The target was a bacterial DUF2703 domain-containing protein.

Target sequence: MKTIAICWKRLIDGQDRTCPRCDITGETVRSAADQLKKALSELGIEVILKTEALDFPMFSQDPLQSNRIWIGEKPLEEWVGASVGQSPCCDVCADSECRTLSIGDRTFEEIPERLIIQAGLLAAAELFAEEQAGDAR

Starting minibinder sequence: QSIEEIPLDEYFNARENLQVFLALFRKFQKASGGLTPEDAAEFLEFLAKKPAEDEGITLREVIRFLEEMIERRR

Modelled complex:
Amino acid sequence: MKTIAICWKRLIDGQDRTCPRCDITGETVRSAADQLKKALSELGIEVILKTEALDFPMFSQDPLQSNRIWIGEKPLEEWVGASVGQSPCCDVCADSECRTLSIGDRTFEEIPERLIIQAGLLAAAELFAEEQAGDAR
Amino acid sequence: QSIEEIPLDEYFNARENLQVFLALFRKFQKASGGLTPEDAAEFLEFLAKKPAEDEGITLREVIRFLEEMIERRR
């Protein structure tokens, strides 16, 4: 069974709040994972979504951990060739800035669903490429 | 939705129709007996370009890609 894990981390404060940017990304990640799960089942790939909370001490050590998406062993930005940046965002993050992604001259404060889907398809392709290498000799 | 009921030249959002396109790949794999894991990887990479650009695609384009893939194996 081939499996792709999609992992999403975000800051959750002591009141179970996260920033609006993370809420939007969370809905997008869930939608993308559901679409990938349905589609990739045609090829025998199981897609698993894992969500993780960061507490404020961990967030403070590296604010860019929040709202990061991992697909398999690589972060989203590596799959799609994006660079990571930051911008002011919300009170839940205190005075810290929140993660952004940039591709070319476009900057995304909220992760587009299409990027997550692209990464999932590329991760699936990598799984098959690894299978072929093992079969070929 | 049945692949036989889909108009060949109508444009679809590729991202929203991935399951149909992957089911089509499986049908070609069963019919030809020649599609390999490398072919699956190549098809997935082809589809990945469409969601990245949010472009539409037709069923005819997908079928043509699969047919060319089979021809290259011969």

None of these binders was made or tested; all structures and binding outcomes are computed predictions.

The first variant, R26E, was predicted to bind much more weakly than the starting design. In helix 1 of the binder, Arg26 had rested against target Glu42 and donated a hydrogen bond to its backbone. Glutamate lost both interactions and placed a negative charge near that acidic side chain. Binder Gln19 also lost its hydrogen bond and packing with Glu42, although binder Leu18 gained a contact with target Ala39. Repulsion between the carboxylates probably disturbed this part of the interface. The starting design remained the incumbent, the best design so far.

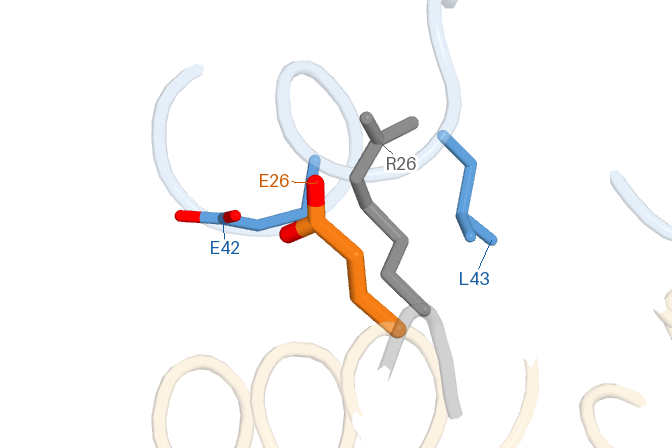
R26E is shown with the old side chain in gray, the new one in orange, and target Glu42 and Leu43 in blue. Here and below, any dashes link polar atoms that lie close in one sampled model; the text counts only contacts that most of the models share.

With A48K, the modelled interaction also became far weaker. Ala48, in binder helix 2, had sat against target Leu121 and Leu122, and with lysine in its place the binder could not be reliably positioned on the target. There were thus no new contacts to interpret, but a long, charged side chain was probably a poor fit where a methyl group had met a hydrophobic surface. Alanine was retained.

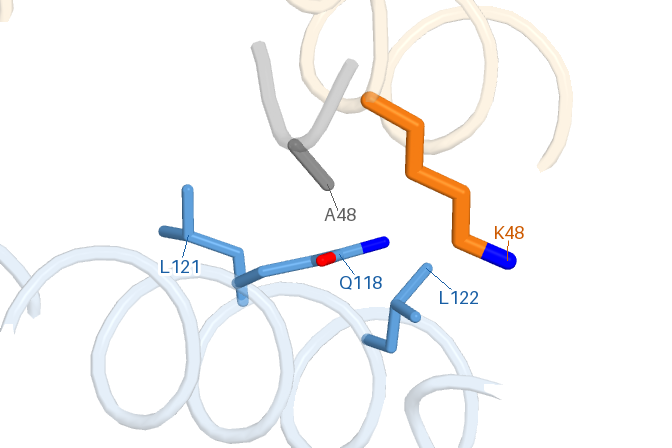
The A48K variant is laid onto the earlier design's pose, beside target Gln118, Leu121 and Leu122.

The M69Q variant was predicted to bind more tightly and became the incumbent. Position 69 lay in binder helix 3, and neither methionine nor glutamine made a persistent contact with the target, so the contacts did not explain the gain. The more polar side chain may have acted indirectly, through the binder's own fold.

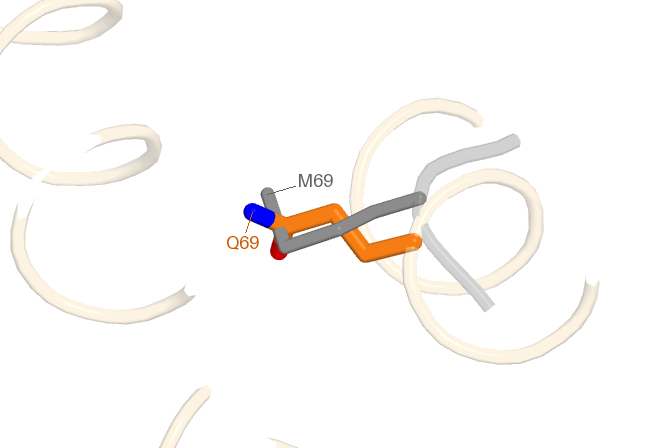
M69Q is shown with no target residue near enough to be drawn.

Predicted binding was weaker when P37Y was added to this new incumbent. Pro37, in binder helix 2, had lain against target Phe128, Glu131 and Gln132. Tyrosine kept those neighbors and also reached target Asp135, so touching more of the target did not in itself help. The bulky aromatic ring may have been awkward to accommodate among these largely polar residues, and the substitution was dropped.

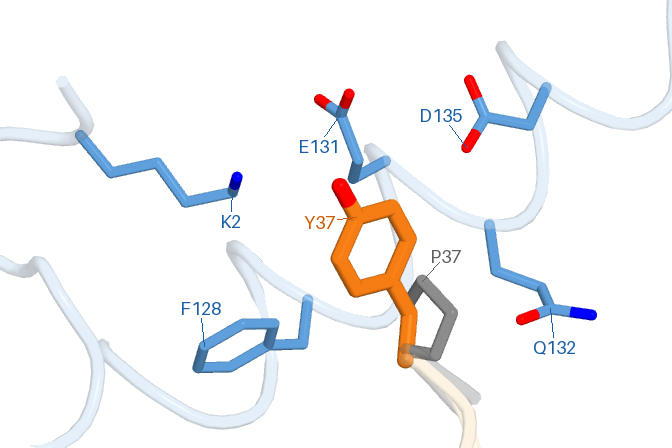
P37Y is shown with target Lys2, Phe128, Glu131, Gln132 and Asp135.

R15I left predicted binding essentially unchanged. In the incumbent, Arg15 of binder helix 1 leaned on target Arg114 and Ile117, without the salt bridge to target Glu113 seen in the starting model. Isoleucine kept only the Ile117 contact. A branched hydrocarbon is a natural partner for another isoleucine, and the contact with Arg114 apparently contributed little. The incumbent stood.

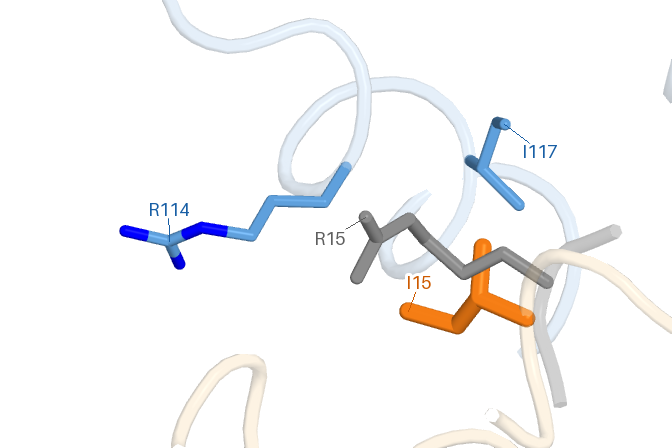
R15I is shown next to target Arg114 and Ile117.

The S2P variant was likewise predicted to bind about as well as the incumbent and was not adopted. Ser2 lay in a loop at the binder's N terminus, where neither it nor proline engaged the target consistently. Proline restricts the backbone, but that restriction seemed to matter little away from the interface.

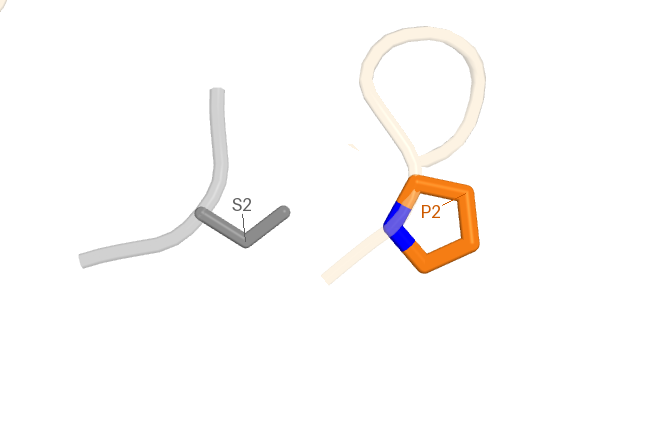
S2P is shown with the old binder laid onto the new pose and no target residue close enough to draw.

With R26M, the modelled interaction stayed about as strong as before. Binder Arg26 only grazed target Glu42 in the incumbent, whereas methionine settled against target Leu43. Elsewhere, binder Leu35 gained a contact with target Phe128, and the backbone of binder Glu38 lost its hydrogen bond to target Gln132. Since an uncharged side chain was tolerated, the earlier penalty from R26E probably arose more from introducing a negative charge than from removing a positive one. Arginine stayed in place.

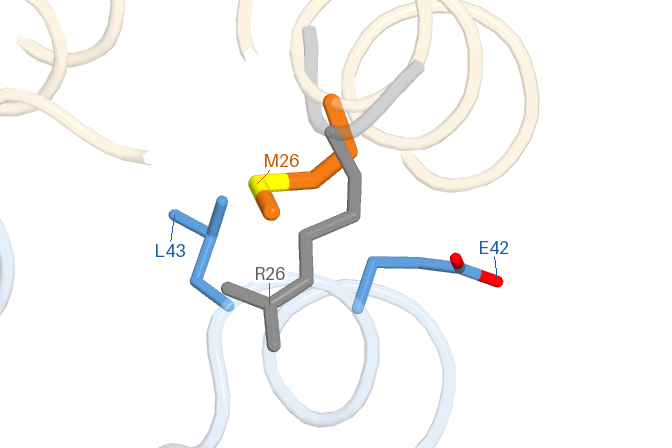
R26M is shown beside target Glu42 and Leu43.

R15D made no appreciable difference to predicted binding, despite reversing the charge. Like isoleucine before it, aspartate kept the contact with target Ile117 and lost the one with target Arg114, forming no salt bridge to that arginine. Basic, hydrophobic and acidic residues had now performed similarly at binder position 15, suggesting that this design depended little on the chemistry there. The substitution was not carried forward.

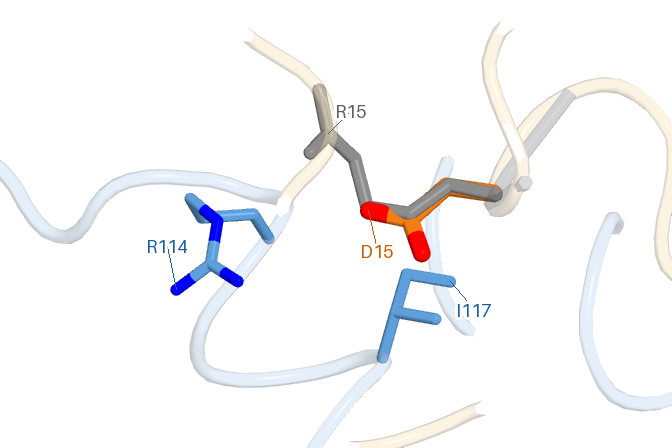
R15D is shown with target Arg114 and Ile117.

The L44Q variant was predicted to bind far more weakly and was discarded. Leu44, in binder helix 2, had nestled among target Leu43, Ala124, Ala125 and Phe128, spanning two helical segments of the target. With glutamine, no dependable binding arrangement emerged. The two side chains are of broadly similar size, so polarity was the likely problem: an amide buried in this nonpolar patch would give up its hydrogen bonds to water with little to replace them.

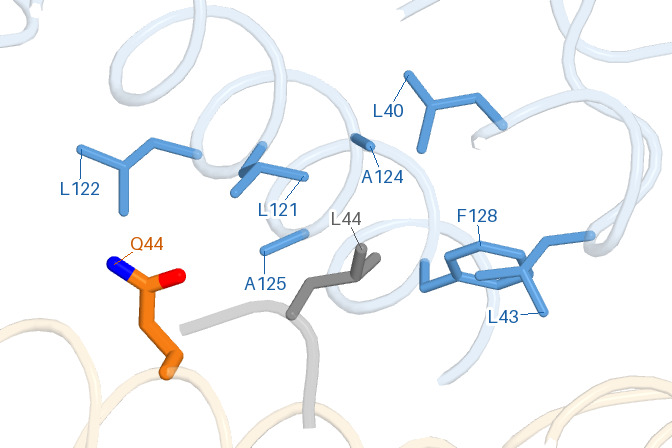
The L44Q variant is laid onto the earlier design's pose, among target Leu40, Leu43, Leu121, Leu122, Ala124, Ala125 and Phe128.

P51A and A52G, introduced together, strengthened the modelled interaction, and the variant became the incumbent, with M69Q retained. In binder helix 2, Pro51 and Ala52 had each only brushed target Arg114. The new Ala51 lightly touched target Arg114, Ile117 and Leu121, while Gly52 formed a backbone hydrogen bond with Arg114. Binder Arg15 also recovered its salt bridge to target Glu113. Removing a rigid proline and adding a flexible glycine may have let the backbone turn toward Arg114, but neither substitution was examined alone, so the gain could be assigned only to the pair.

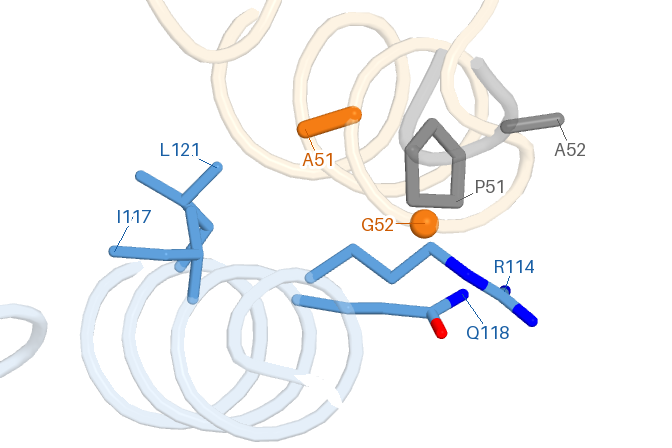
P51A and A52G are shown with target Arg114, Ile117, Gln118 and Leu121.

Against this incumbent, P37D gave about the same predicted binding and was not kept. Aspartate preserved the contact with target Phe128 but gave up those that proline had made with target Glu131 and Gln132. In binder helix 1, Arg26 exchanged the salt bridge it now had with target Glu42 for hydrogen bonds to the backbones of Glu42 and Leu43. It also came to rest on target Leu43, which binder Phe25 no longer touched. These changes may have offset one another. The tolerance of aspartate suggested that P37Y had suffered from the tyrosine itself more than from the loss of proline.

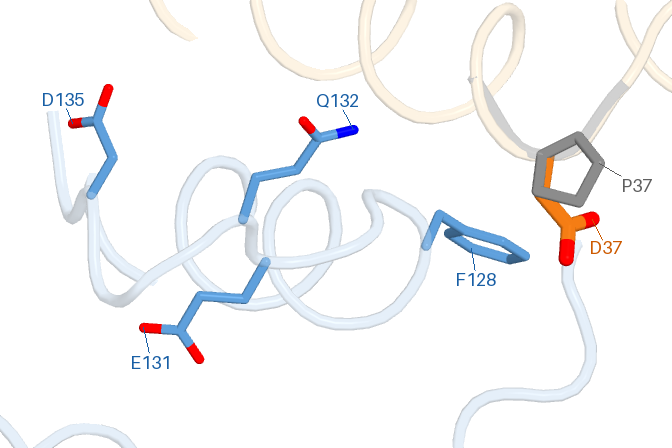
P37D is shown near target Phe128, Glu131, Gln132 and Asp135.

Combining P37D with E38R also left the modelled interaction about level with the incumbent's. Binder Asp37 again retained only target Phe128. Next to it in helix 2, Glu38 had lain against target Gln132 and hydrogen-bonded to it through the backbone, whereas arginine made just a glancing contact. Binder Phe25 and Arg26 changed their contacts as they had with P37D alone. The hydrogen bond to Gln132 therefore appeared dispensable in this setting, and neither substitution was adopted.

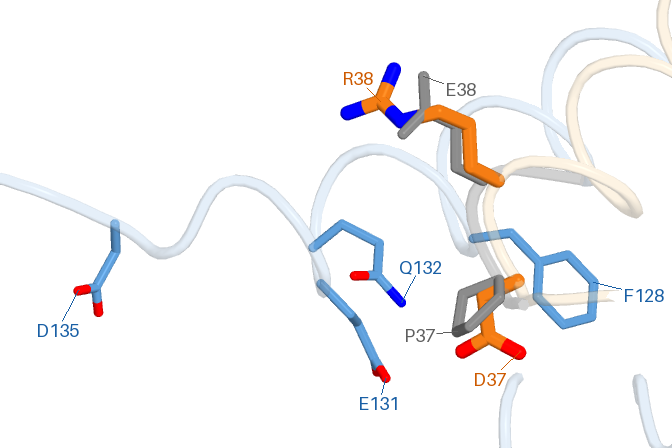
P37D and E38R are shown with target Phe128, Glu131, Gln132 and Asp135.

Predicted binding held steady with E68R. Neither glutamate nor arginine at this position in binder helix 3 had a lasting contact with the target, consistent with a charge reversal having little effect there. The incumbent kept Glu68.

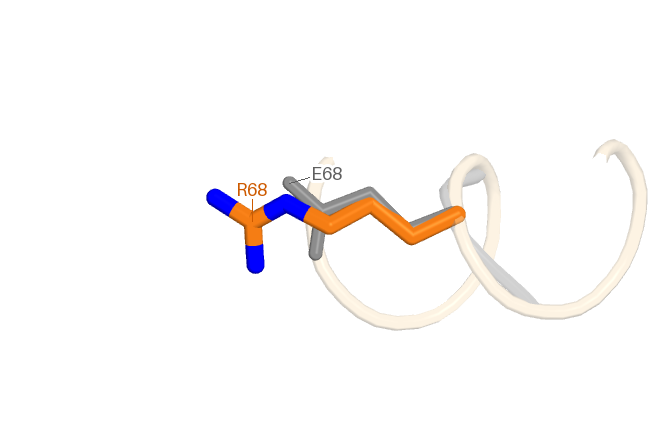
E68R is shown without target residues, none being close enough to draw.

The R74Q variant was predicted to bind about as tightly as the incumbent and did not replace it. Arg74 was the binder's C-terminal residue, in a loop with no stable hold on the target, and glutamine established none. The positive charge there appeared unimportant to the interface.

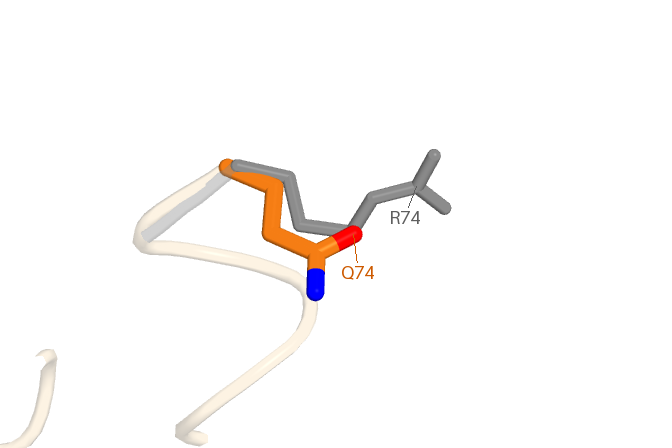
R74Q is shown with no target residue within drawing range.

With E45L and A48L together, predicted binding was much weaker. In binder helix 2, Leu45 met target Ala125 as glutamate had, while Leu48 kept alanine's contacts with target Leu121 and Leu122 and extended to Gln118. Helix 1, however, lost the salt bridges from binder Arg15 to target Glu113 and from binder Arg26 to target Glu42, along with the hydrogen bond from binder Gln19 to the backbone of target Lys38. Extra bulk at position 48 may have shifted the binder, which would agree with the A48K result, but a contribution from E45L could not be excluded. Both substitutions were dropped.

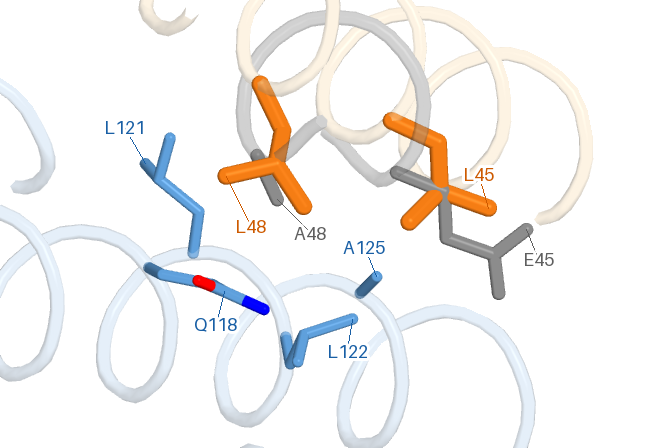
E45L and A48L are shown against target Gln118, Leu121, Leu122 and Ala125.

Pairing G34L with P37D produced no clear change in predicted binding, and the incumbent was retained. Binder position 34 lay in a loop and made no regular target contact as either glycine or leucine. Asp37 again touched target Phe128, this time with its charge close to that of target Glu131, and binder Glu38 ceased to pack against target Gln132. The changes at binder Phe25 and Arg26 seen in the other Asp37 variants recurred. Any repulsion from Glu131 was apparently small or compensated.

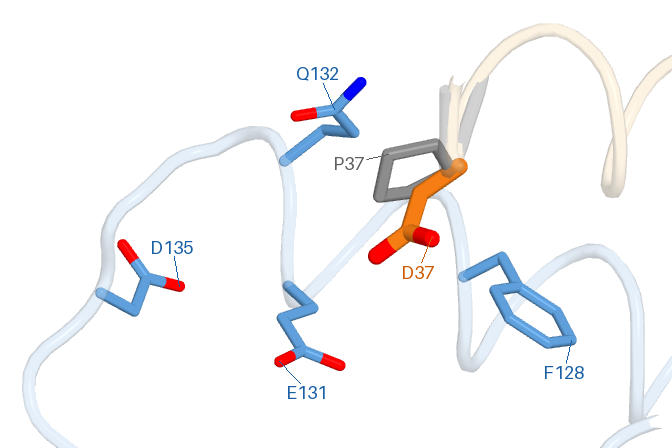
P37D is shown alongside target Phe128, Glu131, Gln132 and Asp135.

The best design overall carried M69Q, P51A and A52G. It was predicted to bind much more tightly than the starting design, and its interface was modelled with confidence.

Final minibinder sequence: QSIEEIPLDEYFNARENLQVFLALFRKFQKASGGLTPEDAAEFLEFLAKKAGEDEGITLREVIRFLEEQIERRR

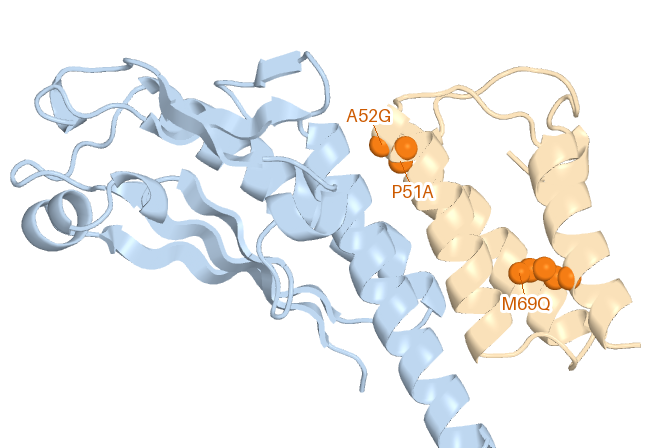
The whole final complex is shown with the target in pale blue, the binder in pale orange, and the side chains that differ from the start as orange spheres.

Taken together, the predictions favored a binder that covered the target's hydrophobic helical surface with closely fitting nonpolar side chains from helices 1 and 2. The clearest preferences were for a hydrophobic residue such as leucine at binder position 44, facing target Leu43, Ala124, Ala125 and Phe128, and a small one such as alanine at position 48, facing target Leu121 and Leu122. Binder Leu18, Leu22, Phe25, Ala40 and Ala41 extended this nonpolar face, and Gln19 hydrogen-bonded to target Lys38 and Glu42, although none of these binder positions was varied. The predictions also favored the binder's Ala51 and Gly52 as a pair, with a backbone hydrogen bond to target Arg114, and its Gln69 for reasons the contacts did not reveal.

Binder position 26 accepted arginine or methionine, position 37 accepted proline or aspartate, and position 15 tolerated very different chemistries. The changes to avoid, according to the predictions, were a negative charge at binder position 26 beside target Glu42, a polar side chain at position 44, a large aromatic ring at position 37, and lysine, or probably any bulky residue, at position 48.